A binder for this site has to cover a set of helices on which nonpolar side chains lie among charged and polar ones. Burying the former is generally favorable, while burying the latter costs energy unless new partners replace the water they lose. The target is a Pseudomonadota protein containing an antitoxin Xre/MbcA/ParS-like toxin-binding domain, and the binder is a 91-residue minibinder. All structures and effects on binding described here come from a prediction model, not from experiment.

Target sequence: MQKMNLEDRIALTRAVVGLLDSWGVGAAGQIALLALPAGTRPGAVRQFRQNTAFPESEQVMERIEHLIGIADALRTSYPRNAHMGNIWMNRTNHRFDDRTPLAAMLEDGLGGIIAVRTHLDCAYDWYISGSDGASR

Starting binder: SEEEEYRRKLFLLRVFRKRLSNLVSNYQRYKNDPKLRKIVEDALEIHKKQYEKHKDDFEEIMKEAKEKGDMTDEDIAYFYYLVSEMYKILQ

Predicted complex (target, then binder):
Amino acid sequence: MQKMNLEDRIALTRAVVGLLDSWGVGAAGQIALLALPAGTRPGAVRQFRQNTAFPESEQVMERIEHLIGIADALRTSYPRNAHMGNIWMNRTNHRFDDRTPLAAMLEDGLGGIIAVRTHLDCAYDWYISGSDGASR
Amino acid sequence: SEEEEYRRKLFLLRVFRKRLSNLVSNYQRYKNDPKLRKIVEDALEIHKKQYEKHKDDFEEIMKEAKEKGDMTDEDIAYFYYLVSEMYKILQ
């Protein structure tokens, strides 16, 4: 796989921070969701939002892959209303023990992130023929 | 219209294929972690039920897509390869 140059890594970093901002995730939560190195301070998130790339880490890239996968699945589920994905992330859901999907990810780490992604990747959306697929 | 319905079904097939590919990949990545493996297997079980429910629709739309040049034989073989992997994982 060809590695990204620095400019593209910075652009990816800004996009990921912007995504997490849109879900209402604060700096400490972003550090946790991304598995950023121990000792990363909340001020580093400000730098990532501006012009600094995330550290190169297989663990961080794994988190980014799943978080982007979640964002993509939400756009597929809510193609006409981008804000519904943000609302869904912050609405309590009994599939996640009456937590929000965001809380499940923050509390359960990688397992929570994968659980949220796999819920969105369920084939339930396939059957939607113009009816509301967002109920779940 | 008939063309709008065809395009909608083709889009849904492509979403189904993409999501199935993601699940198969995640299974291979996490299969040695029993907790993560179970999460992926449960999702694949739901996907399997949807495939079985809509199997004739998938077959019909892929036949039409091939006739229209929107899918190749290779695309169709890949779809069924993923379905085969799903059944192997869940057996």

Each trial mutates the baseline, the best design so far. The first baseline is the starting binder, which the model cannot place on the target with confidence.

## Trial 1: Position 11

What does F11Y do in the binder's first helix? Predicted binding is essentially unchanged. Tyrosine adds a hydroxyl to the ring of Phe11, but the binder's placement is uncertain with either residue, so no contacts can be assigned. Phe11 stays.

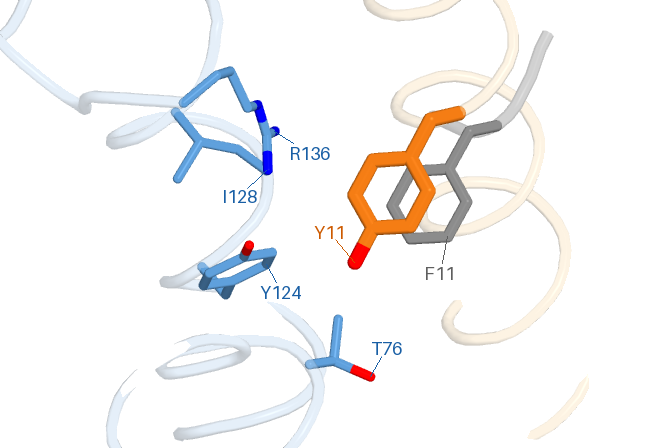
F11Y is shown near target Thr76, Tyr124, Ile128 and Arg136, with the old side chain in gray, the new one in orange and target residues in blue. The close-ups each come from a single predicted structure, whose polar contacts are dashed; the description keeps to bonds found in a majority of the models.

## Trial 2: Position 40

How does V40Y, in the second helix, compare with the start? It is far superior by the score. The binder now takes a definite position, with Tyr40 resting against the target's Ile114 and Thr118. The ring probably reaches nonpolar surface that the short valine cannot cover. This design becomes the baseline.

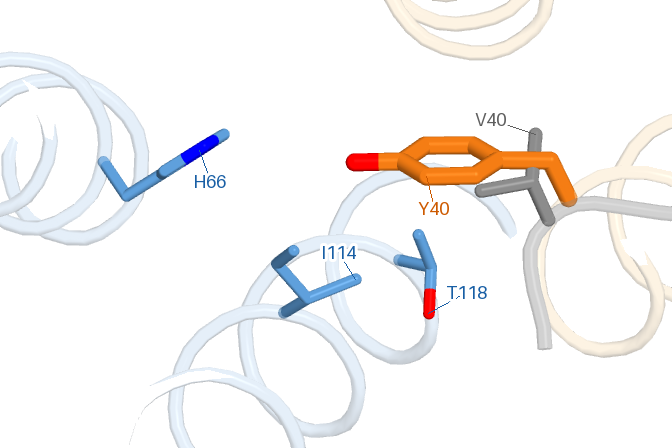
V40Y is shown with target His66, Ile114 and Thr118.

## Trial 3: Position 18

What follows from K18H in the first helix? Predicted binding is weaker. Lys18 forms a salt bridge with the target's Asp72, whereas His18 makes a hydrogen bond to it. Histidine is shorter and mostly neutral, so the loss of charge pairing is the likely cost. Lys18 is retained.

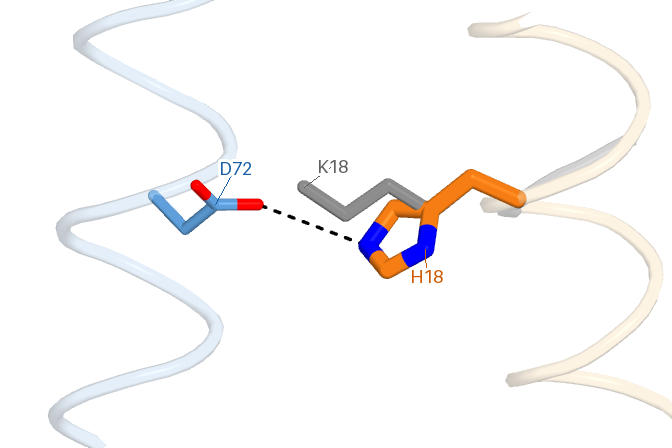
K18H is shown with target Asp72.

## Trial 4: Position 26

How does the first helix respond to N26L? The mutation is predicted to weaken binding greatly. Asn26 only grazes the target's Glu65, His66 and Arg117. Leu26 lies against His66, while the binder's Arg19 loses its hydrogen bond to the backbone of target Ala73. A nonpolar group may suit these polar surroundings poorly and nudge the helix out of place. The baseline stands.

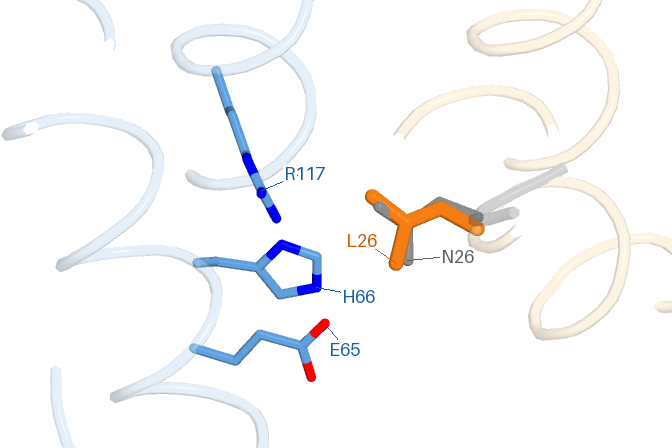
N26L is shown with target Glu65, His66 and Arg117.

## Trial 5: Position 30

What is the effect of Y30F in the first helix? Predicted binding is much weaker. Tyr30 hydrogen-bonds to the target's Glu62 and His66 and packs against both, as well as Ile114. With Phe30, the model no longer settles on a reliable complex. Only the hydroxyl has been removed, which suggests that its hydrogen bonds help fix the binder's position. Tyr30 stays.

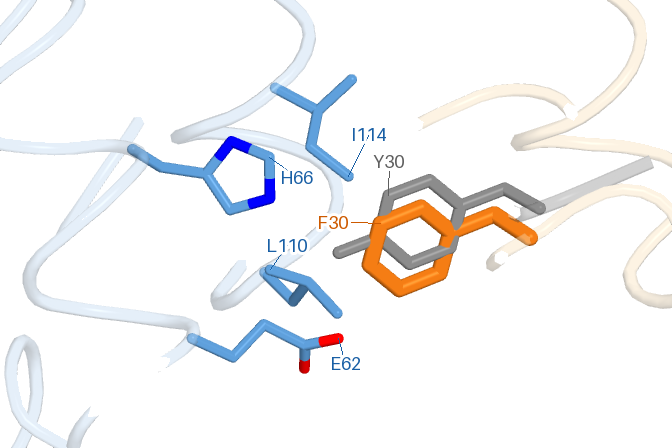
Y30F is shown with target Glu62, His66, Leu110 and Ile114.

## Trial 6: Positions 15 and 18

How do V15F and K18H fare together in the first helix? The pair is far inferior by the score. Val15 touches the target's Thr76, and Phe15 reaches Tyr124 too, but His18 has no lasting contact to replace the Asp72 salt bridge. Binder Arg19 also loses its bond to the Ala73 backbone, and binder Gln50 leaves Tyr124. The drop exceeds that of K18H alone, so the larger ring may add strain in this combination. Neither mutation is kept.

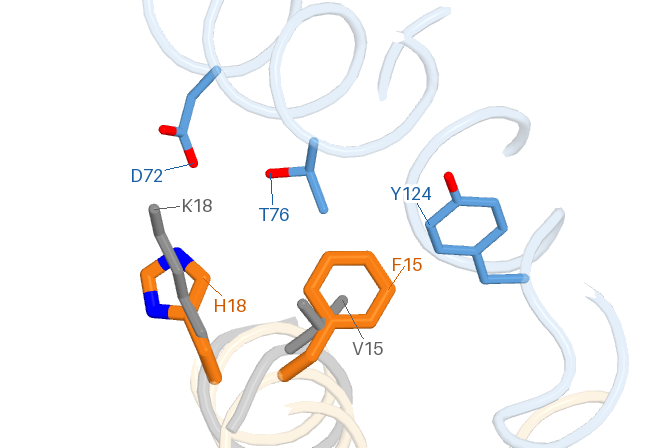
V15F and K18H are shown with target Asp72, Thr76 and Tyr124.

## Trial 7: Position 30

What happens with Y30W? It is predicted to weaken binding sharply. The contacts of Tyr30 with target Glu62, His66 and Ile114 give way to an uncertain placement of the whole binder. Tryptophan can donate a hydrogen bond, but from a different point on a bulkier ring, so it probably cannot reproduce tyrosine's geometry. The baseline is unchanged.

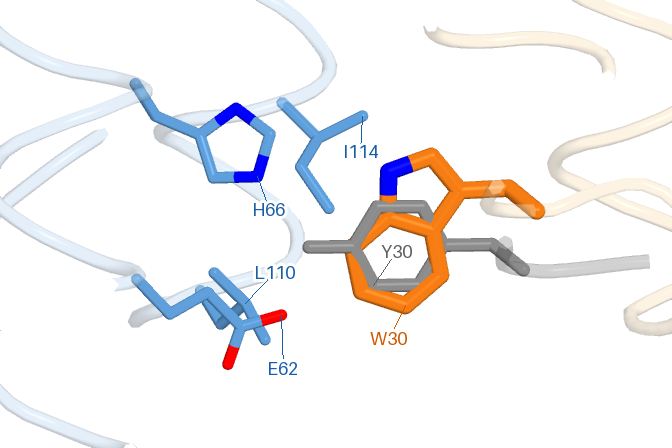
Y30W is shown with target Glu62, His66, Leu110 and Ile114.

## Trial 8: Position 36

What does L36E do in the second helix? Predicted binding stays about level. Leu36 packs against the target's Ile114, while Glu36 has no persistent partner, as might be expected of a charge replacing a nonpolar contact. However, the binder also sits differently on the target, so the tie does not show that leucine is dispensable in the original arrangement. Leu36 remains.

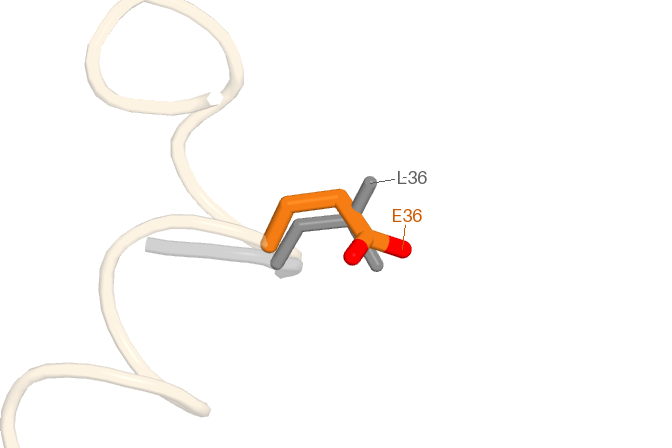
L36E is shown with the old binder laid onto the new pose and no target residue close enough to draw.

## Trial 9: Positions 19 and 26

What comes of combining R19V and N26I in the first helix? Predicted binding is far weaker, and the binder loses its well-defined position. In the baseline, Arg19 hydrogen-bonds to the backbone of target Ala73 and Leu120, and both packs against and forms a salt bridge with Asp121. Asn26 just brushes the target. A nonpolar residue at 26 could be harmful, as with N26L, but the two effects cannot be separated. Both mutations are dropped.

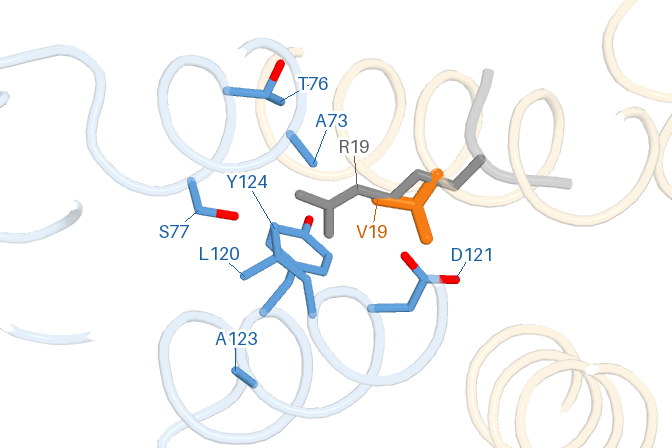
R19V is shown with target Ala73, Thr76, Ser77, Leu120, Asp121, Ala123 and Tyr124.

## Trial 10: Position 5

How does E5K, near the start of the first helix, affect the design? The score shows little difference. Neither Glu5 nor Lys5 holds a contact with the target, which probably explains why reversing the charge matters so little. Binder Arg19 loses its bond to the target's Ala73 backbone without evident cost, so that bond alone is unlikely to explain the earlier declines. Glu5 stays.

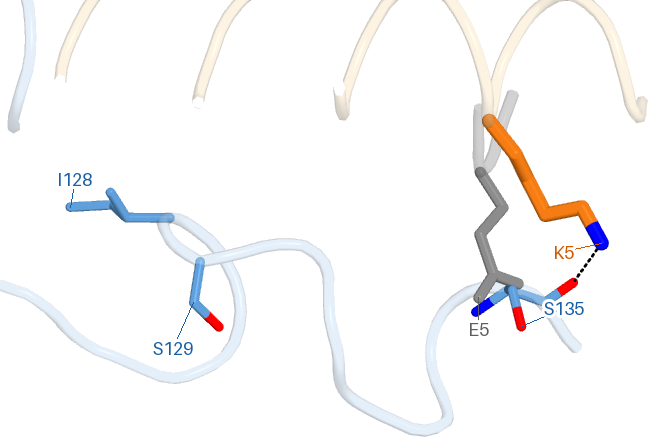
E5K is shown with target Ile128, Ser129 and Ser135.

## Trial 11: Position 15

What does V15W bring to the first helix? It is inferior by the score. Trp15 keeps valine's contact with target Thr76 and adds Ala123 and Tyr124, while binder Arg19 now packs against Ala73. These added contacts do not explain the decline. One possibility, also consistent with the V15F pair, is that a large ring crowds this part of the interface. Val15 is retained.

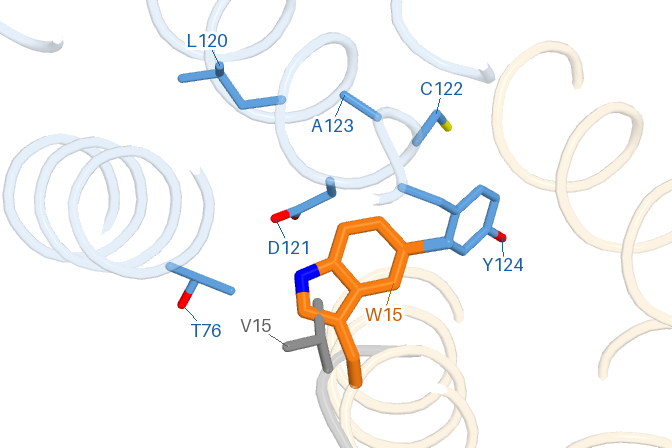
V15W is shown with target Thr76, Leu120, Asp121, Cys122, Ala123 and Tyr124.

## Trial 12: Position 47

What is the result of H47K in the second helix? It is predicted to strengthen binding. His47 packs against the target's Cys122 and Tyr124 and hydrogen-bonds to Tyr124. Lys47 keeps the Cys122 contact and bonds instead to the backbone of Asp121. Elsewhere on the binder, Asn22 gains a hydrogen bond to Asp121, Leu23 packs against that same residue, and Ala43 meets Cys122. The flexible lysine seems to let both helices settle closer. Lys47 joins Tyr40 in the baseline.

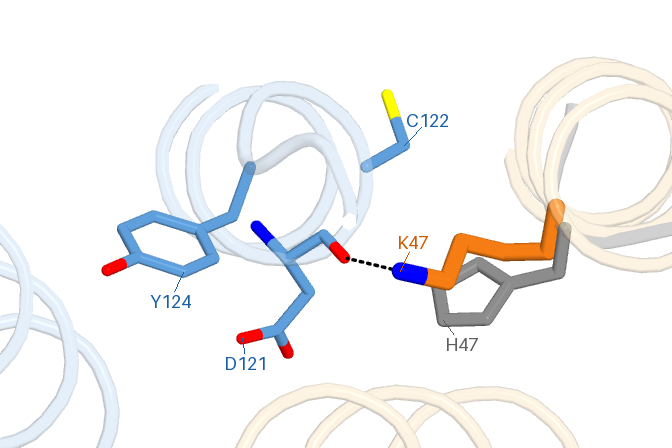
H47K is shown with target Asp121, Cys122 and Tyr124.

## Trial 13: Positions 9 and 30

How do K9Y and Y30I, both in the first helix, compare with this baseline? Predicted binding is much weaker. Tyr9 reaches the target's Trp126, where Lys9 had no stable partner, but Ile30 keeps none of tyrosine's contacts. Among other shifts, binder Ile39 and Ala43 part from Ile114 and Cys122, and binder Arg29 nears the like-charged target Arg117. Given the single mutations at 30, losing Tyr30 is the likelier cause, although K9Y is untested alone. Neither is adopted.

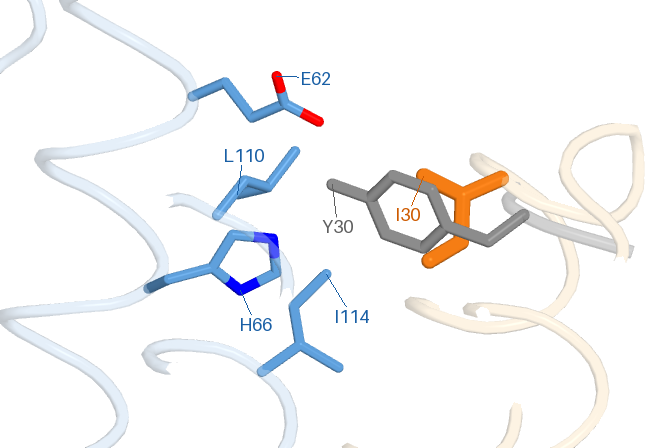
Y30I is shown with target Glu62, His66, Leu110 and Ile114.

## Trial 14: Position 42

What does D42E do in the second helix? It leaves predicted binding about the same. The side chain grows by one methylene and keeps its charge, and neither version engages the target consistently, so there is little to gain or lose. Asp42 stays.

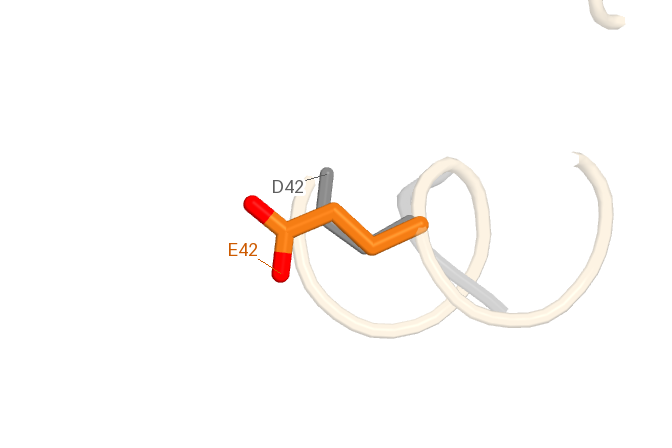
D42E is shown with no target residue close enough to draw.

## Trial 15: Positions 36 and 40

What happens when the second helix carries L36F and Y40R? The design is far inferior by the score. Phe36 extends leucine's contact with target Ile114 to Leu110 and Gly111. Arg40 hydrogen-bonds to Thr118 but gives up tyrosine's packing on Ile114 and Thr118. Binder Leu23 and Ile39 also lose contact with Thr118 and Ile114, respectively, though Asn22 gains packing on Asp121. A charge in place of the ring plausibly disrupts this nonpolar cluster, but Phe36 may share the blame. The baseline holds.

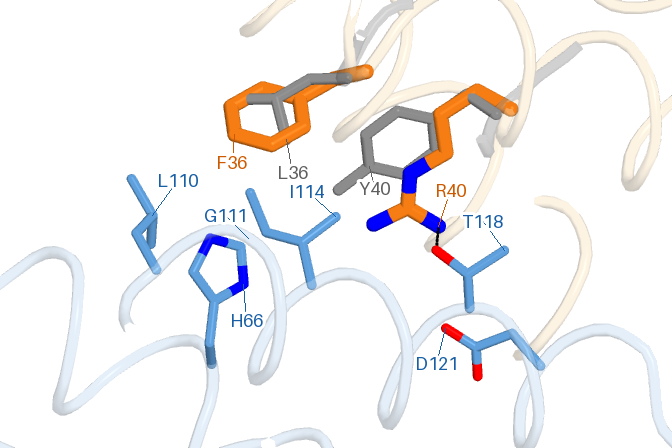
L36F and Y40R are shown with target His66, Leu110, Gly111, Ile114, Thr118 and Asp121.

## Trial 16: Positions 19 and 57

How do R19I in the first helix and D57F in the second fare together? Predicted binding is stronger. Arg19 hydrogen-bonds to target Ser77 and the backbone of Ala73 and Leu120, whereas Ile19 keeps only the packing against Asp121. Position 57 makes no sustained target contact before or after. Binder Arg29 gains a salt bridge to Glu62 and Ala43 meets Thr118, while Asn22 and Leu23 release Asp121, and Leu23 also leaves Thr118.

The binder may be settling into a better fit, but the contacts do not reveal which mutation is responsible. Arginine at 19 is evidently not essential here, which cautions against blaming its loss alone for the result with R19V and N26I. Both mutations are carried forward.

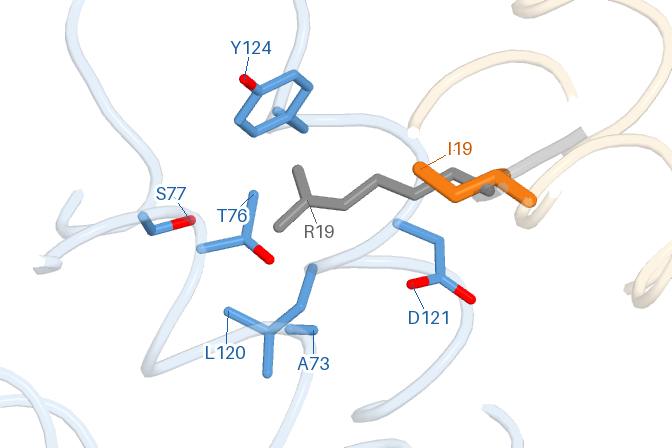
R19I is shown with target Ala73, Thr76, Ser77, Leu120, Asp121 and Tyr124.

## The resulting design

The best design overall carries V40Y, H47K, R19I and D57F. Its predicted binding is far stronger than that of the start, and its interface is modelled with confidence.

Final binder: SEEEEYRRKLFLLRVFRKILSNLVSNYQRYKNDPKLRKIYEDALEIKKKQYEKHKDFFEEIMKEAKEKGDMTDEDIAYFYYLVSEMYKILQ

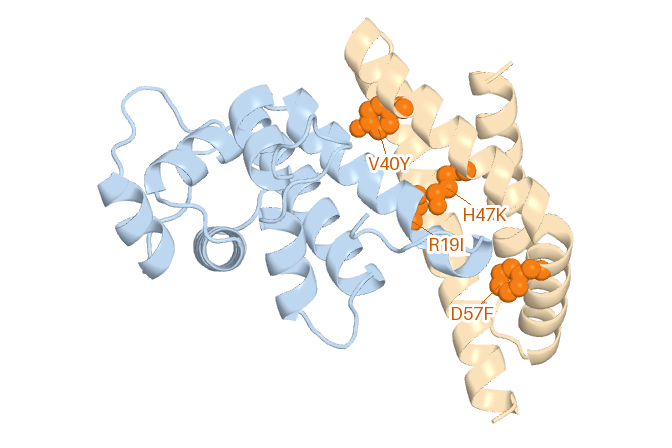
The whole final complex is shown with the target in pale blue, the binder in pale orange and the side chains that differ from the start as orange spheres.

## What the target asks of a binder

The predictions favor a nonpolar cluster over the target's Ile114 and Thr118, built around an aromatic Tyr40 with support from Leu36, Ile39 and Ala43. Beside it, they favor tyrosine at binder position 30, whose hydroxyl can bond to target Glu62 and His66. Positive side chains suit the acidic residues, with binder Lys18 pairing with Asp72, and Arg29 with Glu62 and Glu65.

Farther along, a flexible Lys47 is preferred to histidine against the target's Cys122 and the backbone of Asp121. Binder Ile19, Ile46, Gln50 and His54 cover the stretch from Asp121 to Ile128, and Phe11, Leu12 and a compact Val15 cover Thr76, Tyr124 and Ile128, although several of these positions are never varied.

The predictions argue against replacing Tyr30, removing the charge at 18, or placing a large ring at 15 or a branched nonpolar residue at 26. More tentatively, they disfavor arginine at 40 together with phenylalanine at 36. The changes tried at 5 and 42, which lack steady target contacts, make little difference, and added contacts are no guarantee of stronger predicted binding.